The target is the putative transcriptional regulator SinR from Clostridiaceae, possibly just one domain of it.

Target sequence: MFNKEKIIKLLSEKGWSAYKLCKKANIPQSTVSDILTGKRKNPTAETLAKIADALGVSVNEFFDNEDIPTEEKSIEKLNKTIKENKIETIAAHFEGEDFTDEDIEDIENFIRFILSKKKK

Starting nanobody, numbered sequentially along the chain: QVQLQESGGGLVQAGGSLRLSCAASGSVRSIVSMDWDRQAPGKQRELVATIDGDDDTEYADSVKGRFTISRDNAKNTVYLQMNSLKPEDTAVYYCNALVKDSRGEPGIYWGQGTQVTVSS

A model of the two together, with the target as the first chain:
Amino acid sequence: MFNKEKIIKLLSEKGWSAYKLCKKANIPQSTVSDILTGKRKNPTAETLAKIADALGVSVNEFFDNEDIPTEEKSIEKLNKTIKENKIETIAAHFEGEDFTDEDIEDIENFIRFILSKKKK
Amino acid sequence: QVQLQESGGGLVQAGGSLRLSCAASGSVRSIVSMDWDRQAPGKQRELVATIDGDDDTEYADSVKGRFTISRDNAKNTVYLQMNSLKPEDTAVYYCNALVKDSRGEPGIYWGQGTQVTVSS
């Protein structure tokens, strides 16, 4: 199913306004507004391709992915936490390991704990 | 929950000035980006000014040099200073914003609009 929240999250990460998306994707402002409000629940493949190209992602990013194995999904979550907290060296040490969901949660909590001690 | 509220509209003589405000209230951590749009009777909604997360600004050609978008992050408010107003600027002015709530979750929100009327 198409999920407009995927687009909103990407806009937030890039710091883009809805207008900037319209301009970069070369689509009408009303089309972007209808998608982001949820008024247009099933955007055309052409429209989604333009948005994906503007955002530099695959169209698949706009859909819930129920086929991703839990381990891969957990690793994706850890990578996001590392990137958000600017801890790149630790990720290199865990590359290639087989982590459980509990391992990932423990790592995330440890990272957050370390960062809280540094004045956050 | 986040809400946007426009203010500062009204009746003004041609050549005059108005300052519009768009304040984000509720569970707001930060404003990521904001657009000011306008819609005159019988016309389509059009962009007036935008400010993104890098503080890059853009303006419609019809208002460039007369209007200035700015923001006050301490007040979670974005402003539109409108100088040298013309009767053609008569419209309902709307803000929309991408906002991170207090939990860091991004969302996009629309205001209700404020009327600007410029008499000749």
């Amino acid at each position: 199913m198409f999920n407009k929240e995927k687009i909103i999250k990407l806009l937030s990460e890039k710091g883009w306004s809805a207008y900037k998306l319209c301009k970069k994707a070369n689509i009408p402002q009303s089309t972007v507004s209808d998608i982001l409000t949820g008024k247009r629940k099933n955007p055309t493949a052409e429209t989604l391709a333009k948005i994906a190209d503007a955002l530099g992602v695959s169209v698949n990013e706009f859909f819930d992915n129920e086929d991703i194995p839990t381990e891969e999904k957990s690793i994706e979550k850890l990578n996001k936490t590392i990137k958000e907290n600017k801890i790149e060296t630790i990720a290199a040490h865990f590359e290639g390991e087989d982590f459980t969901d509990e391992d990932i949660e423990d790592i995330e909590n440890f990272i957050r704990f370390i960062l809280s001690k540094k004045k956050k | 929950q986040v809400q946007l509220q426009e203010s500062g509209g009204g009746l003004v003589q041609a050549g005059g000035s108005l300052r519009l405000s768009c304040a984000a209230s509720g569970s707001v951590r930060s404003i990521v980006s904001m657009d000011w749009d306008r819609q005159a009777p019988g016309k389509q909604r059009e962009l007036v000014a935008t400010i993104d997360g890098d503080d890059d600004t853009e303006y419609a050609d019809s208002v460039k040099g007369r209007f200035t978008i700015s923001r006050d992050n301490a007040k979670n408010t974005v402003y539109l200073q409108m100088n040298s107003l013309k009767p053609e600027d008569t419209a309902v002015y709307y803000c929309n914003a991408l906002v991170k709530d207090s939990r860091g979750e991004p969302g996009i929100y629309w205001g209700q609009g404020t009327q600007v009327t410029v008499s000749s």

The structures and the effects on binding all come from modeling, and none has been tested by experiment.

We begin with the starting nanobody as the parent and change D to E at position 54, in CDR2. Binding is predicted to stay about the same. Neither side chain makes a lasting contact with the target, so the extra methylene has little to act on. Elsewhere, the salt bridge from binder E58 to target K23 drops out, apparently at little cost. We keep the parent.

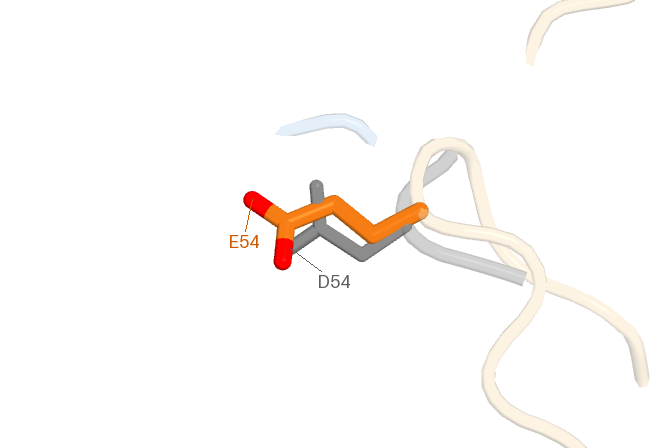
D to E at position 54, with no target residue near enough to draw; in the close-ups, the old side chain is gray, the new one orange and target residues blue. Throughout, dashed lines are the polar contacts of just the one model drawn; some don't hold up in repeat predictions, and the text doesn't count them.

Introducing D to S at position 35, in CDR1, is expected to lower binding. The aspartate hydrogen-bonds to target S17 and to the backbone of target Y19, and it also rests against Y19. Serine, shorter and uncharged, only grazes S17. Binder D56 picks up a salt bridge with target K20, but that does not seem to make up for the lost hydrogen bonds. D35 stays.

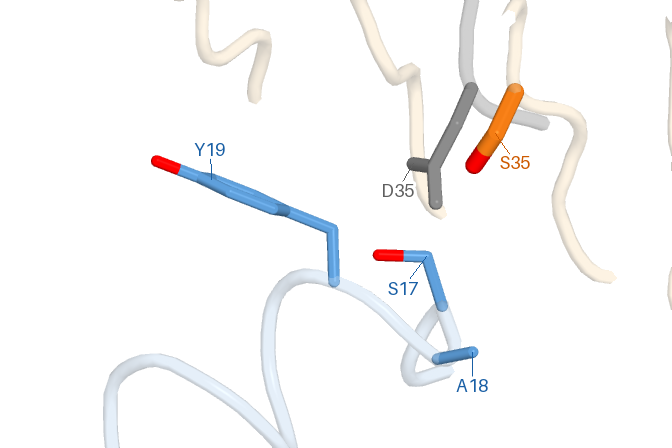
D to S at position 35, with target S17, A18 and Y19.

Now take S to F at position 33, also in CDR1. The predicted verdict is greatly reduced binding. The serine lies against target S17 and hydrogen-bonds to the target backbone at W16 and S17. With phenylalanine, the model cannot place the nanobody reliably, so we have no new contacts to read. A plausible explanation is that the ring is too big for a spot so close to the target's main chain. We discard this mutant.

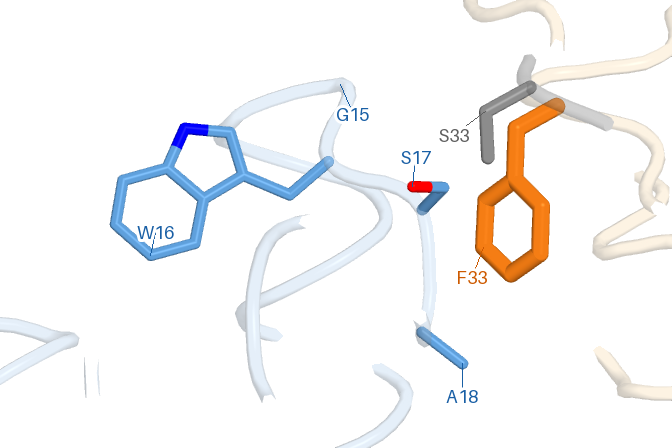
S to F at position 33, with target G15, W16, S17 and A18.

Changing D to G at position 35 leaves the nanobody a much weaker binder in the model. Glycine has no side chain to offer target S17 and Y19, and no dependable binding geometry emerges. Together with the serine mutant, this suggests that the aspartate's hydrogen bonds help fix the nanobody in place. The parent stands.

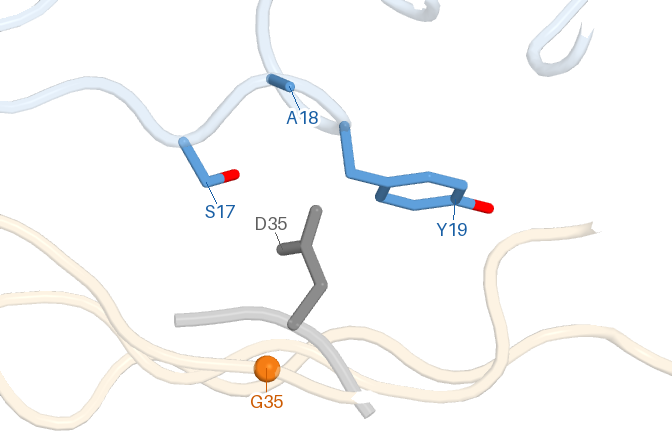
D to G at position 35, with target S17, A18 and Y19.

Over in CDR3, the model flags P to E at position 106 as a possible affinity loss. Proline sits against I8, K9 and S12 on a target helix. Glutamate keeps K9 and S12 and forms a salt bridge with K9, but lets go of I8. Elsewhere, binder V32 reaches target S12, while binder D35 stops packing against target Y19 and binder W110 leaves target L36. An exposed salt bridge may be poor compensation for that packing and for proline's rigidity. We keep P106.

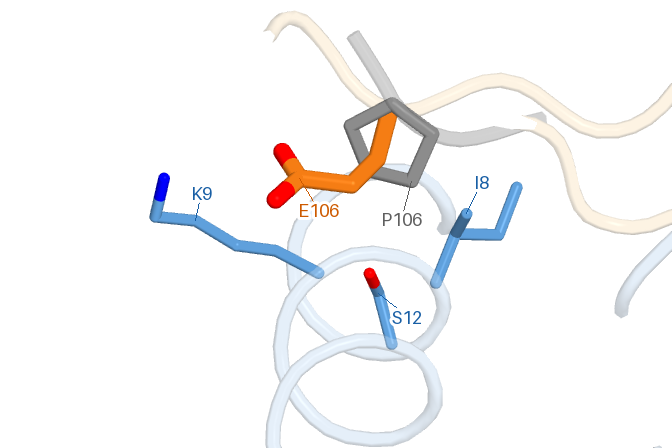
P to E at position 106, with target I8, K9 and S12.

Introducing M to A at position 34, in CDR1, is predicted to raise binding. The methionine has no stable contact with the target, and the alanine merely brushes target S17, so the contacts do not explain the gain. Position 34 does lie between binder S33 and D35, and a smaller side chain might let that stretch settle better, but that is a guess. This mutant becomes the parent.

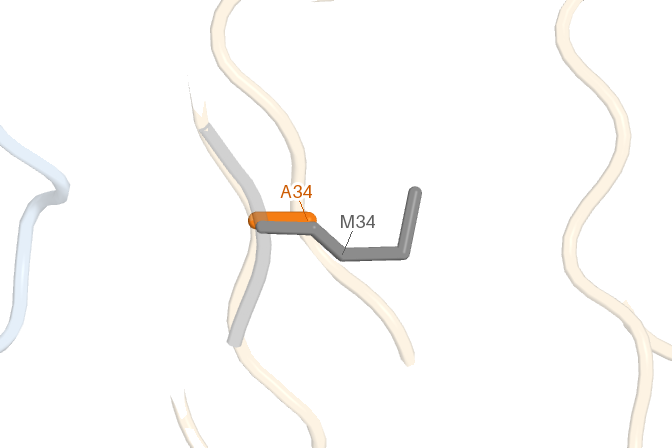
M to A at position 34, with no target residue near enough to draw.

For D to H at position 52, in CDR2, the computed verdict is reduced binding. Aspartate forms a salt bridge with target K20. Histidine still touches that lysine, but has no negative charge to pair with it. So it appears to be the charge that matters here, and simple contact is not enough. D52 stays.

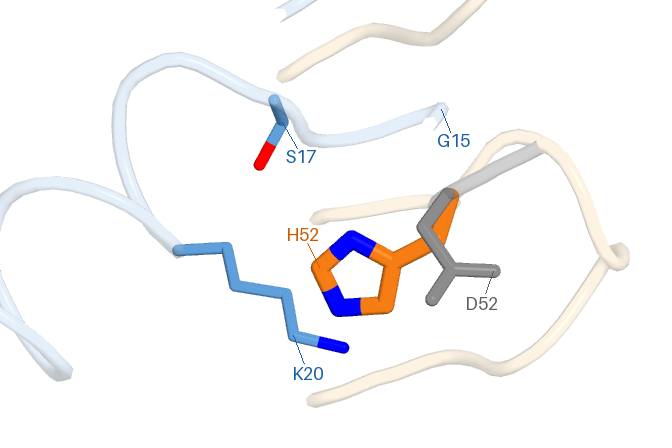
D to H at position 52, with target G15, S17 and K20.

Going from P to Y at position 106 leaves us with a far weaker predicted binder. Of proline's partners on the target, I8, K9 and S12, tyrosine retains only S12. A larger side chain has bought less contact. As with glutamate, the likely lesson is that the compact proline ring fits this helix, or shapes CDR3, in a way the replacement cannot. We stay with the parent.

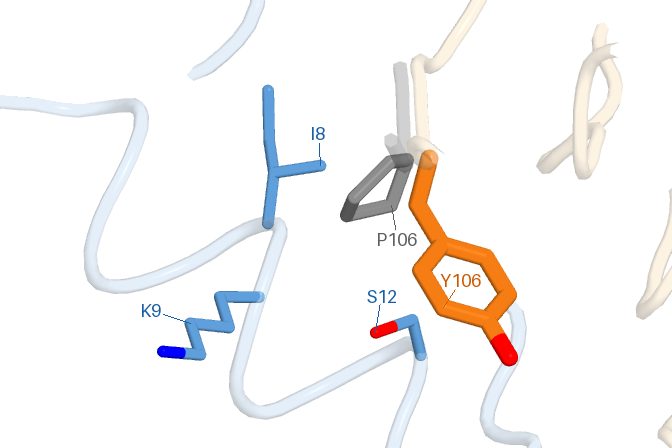
P to Y at position 106, with target I8, K9 and S12.

Back in CDR2, T to M at position 50 is flagged as a possible affinity gain. Threonine hydrogen-bonds to target S17 and leans on target Y19. Methionine gives up the hydrogen bond and packs against both residues. Meanwhile, binder W110 shifts from target L36 to target S33. A flexible, nonpolar side chain beside the tyrosine ring seems to be worth more than this particular hydrogen bond. We carry M50 forward, along with A34.

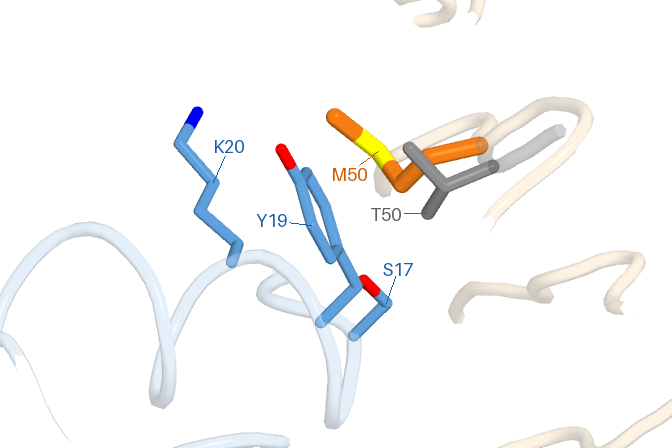
T to M at position 50, with target S17, Y19 and K20.

Introducing S to A at position 33 is expected to leave binding essentially intact. Alanine loses the serine's hydrogen bonds to the target backbone, but still nestles against target W16 and S17. Set that beside the phenylalanine mutant, and small size looks more important here than the hydroxyl. With no clear gain, we keep the serine.

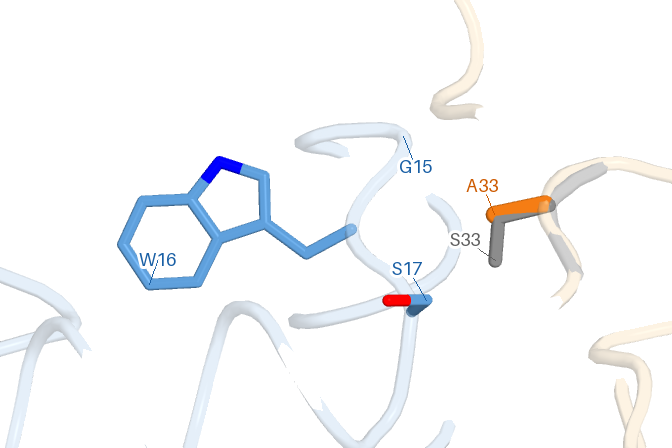
S to A at position 33, with target G15, W16 and S17.

Next is L to E at position 98, in CDR3, and the modeled verdict is sharply reduced binding. Leucine rests on target L11 and S12. Glutamate keeps both contacts and even adds a hydrogen bond to the backbone of S12, so the contacts alone would mislead us. The probable cost is pulling a charged group out of water and setting it beside L11, with no positive partner. We drop this mutant.

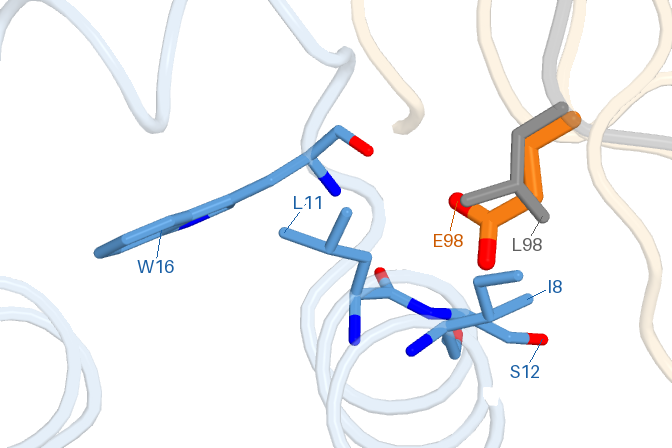
L to E at position 98, with target I8, L11, S12 and W16.

Changing V to L at position 32, in CDR1, leaves an about equally good binder, by prediction. Valine touches target G15, whereas the longer leucine touches target S12 instead. Binder P106 also loses its contact with target K9. This looks like one modest contact traded for another, and the parent keeps its valine.

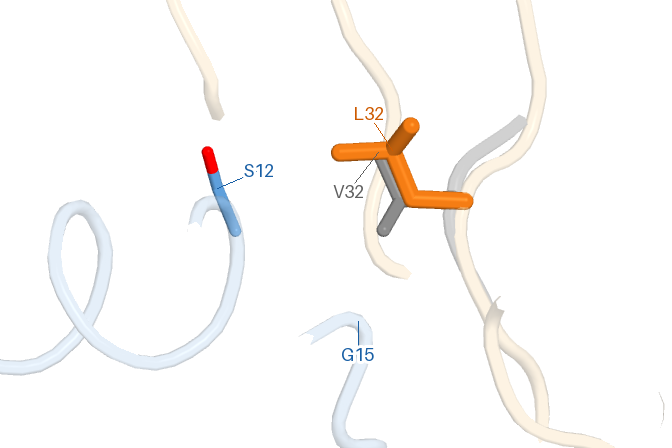
V to L at position 32, with target S12 and G15.

The model flags L to F at position 98 as a possible gain in affinity. Where leucine meets target L11 and S12, phenylalanine keeps L11, leaves S12, and reaches I8, S17 and A18. Binder W110 moves back from target S33 to L36, and binder P106 loses target I8. The ring seems to fill a largely hydrophobic patch more completely, which also fits the predicted penalty for glutamate here. F98 joins A34 and M50 in the parent.

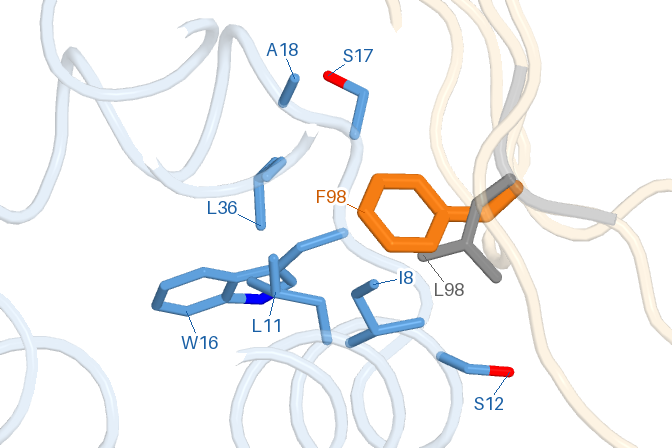
L to F at position 98, with target I8, L11, S12, W16, S17, A18 and L36.

Introducing D to T at position 35 is predicted to lower binding substantially. Threonine makes only glancing contact with target S17 and Y19, and the aspartate's hydrogen bonds disappear. So does a hydrogen bond from the backbone of binder L47 to target Q29. Serine, glycine and threonine all fall short, which suggests this site needs the reach and accepting oxygens of the carboxylate. D35 stays.

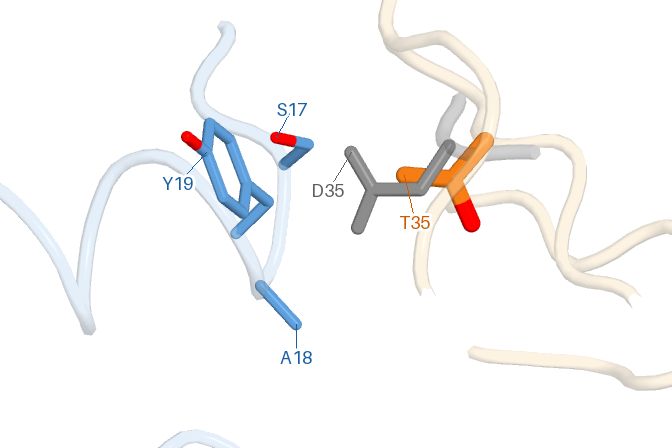
D to T at position 35, with target S17, A18 and Y19.

The verdict on M to P at position 50 is a predicted reduction in binding. Proline holds on to target Y19 but loses methionine's contact with target S17. The backbone hydrogen bond from binder L47 to target Q29 also goes, and binder E58 no longer packs against target K23. Proline has less reach and may distort this strand, so being nonpolar is apparently not enough. We keep M50.

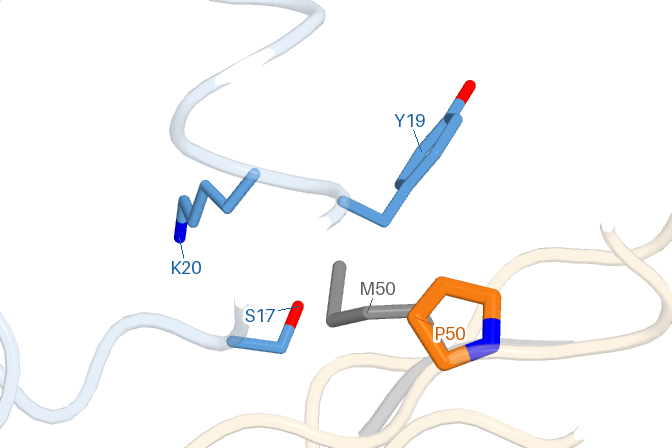
M to P at position 50, with target S17, Y19 and K20.

Changing E to S at position 58, in CDR2, leaves a binder of much the same predicted strength. Glutamate lies along target K23 and forms a salt bridge with it, while serine just skims target Y19. Recall that this bridge also vanishes in the position 54 mutant with little effect. It seems to contribute less than the bridge from binder D52 to target K20. The parent is unchanged.

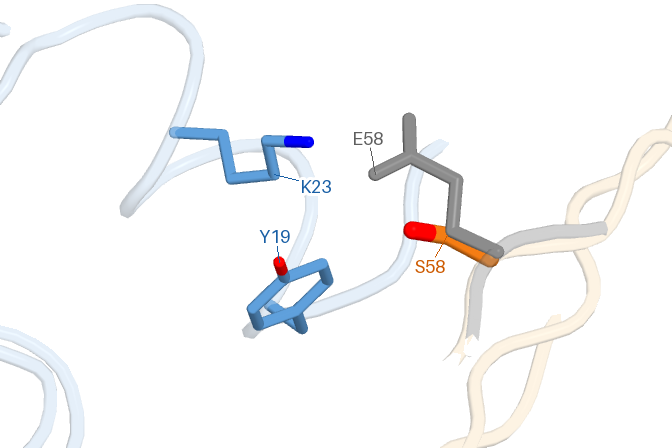
E to S at position 58, with target Y19 and K23.

Also in CDR2, G to L at position 53 is flagged as probably neutral for affinity. The hydrogen bond to target G15 runs from backbone to backbone, and it survives the mutation. Leucine adds some packing against G15, and binder S33 now packs against target W16, but neither brings a clear benefit. We keep the glycine.

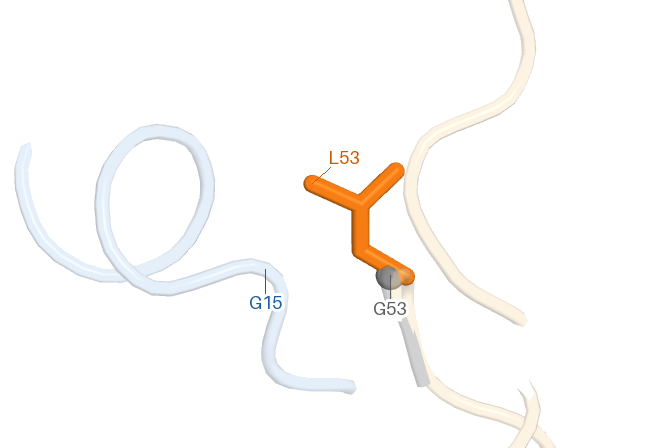
G to L at position 53, with target G15.

The best design overall therefore carries M to A at position 34, T to M at position 50 and L to F at position 98. It is predicted to bind far better than the starting nanobody, and its interface is modeled with confidence.

Final sequence: QVQLQESGGGLVQAGGSLRLSCAASGSVRSIVSADWDRQAPGKQRELVAMIDGDDDTEYADSVKGRFTISRDNAKNTVYLQMNSLKPEDTAVYYCNAFVKDSRGEPGIYWGQGTQVTVSS

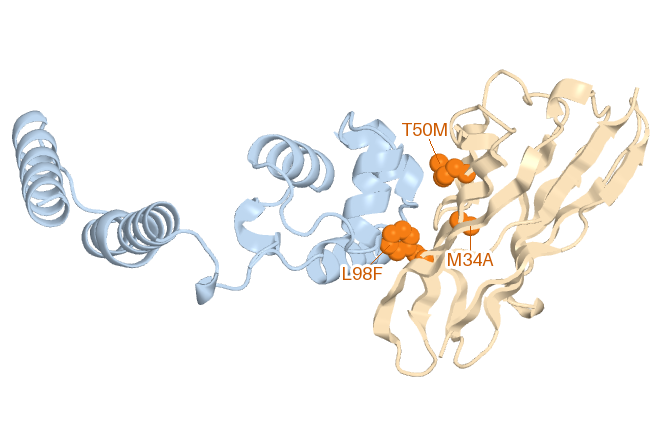
The whole final complex, with the target pale blue, the binder pale orange and the side chains that differ from the start as orange spheres.

So what does this target want from a binder? The predictions favor a firm polar hold on the target's S17 to K20 stretch, with binder D35 hydrogen-bonding to S17 and the Y19 backbone, and binder D52 pairing with K20. Around that hold they favor nonpolar packing: methionine at position 50 against target S17 and Y19, phenylalanine at 98 against target I8, L11, S17 and A18, and proline at 106 against target K9 and S12. Binder I108 and W110 extend the packing to target L36 and T37, though neither is mutated here.

The predictions also favor a small side chain at binder position 33, and alanine over methionine at 34, for reasons that remain unclear. Positions 32, 53, 54 and 58 each tolerate the one substitution tried. What they advise against is bulk at 33, a shorter neutral residue at 35, proline at 50, losing the negative charge at 52, a carboxylate at 98, and trading the proline at 106 for a long charged or aromatic side chain. On this surface, a new hydrogen bond or salt bridge is not expected to pay for itself when it comes at the expense of a good nonpolar fit.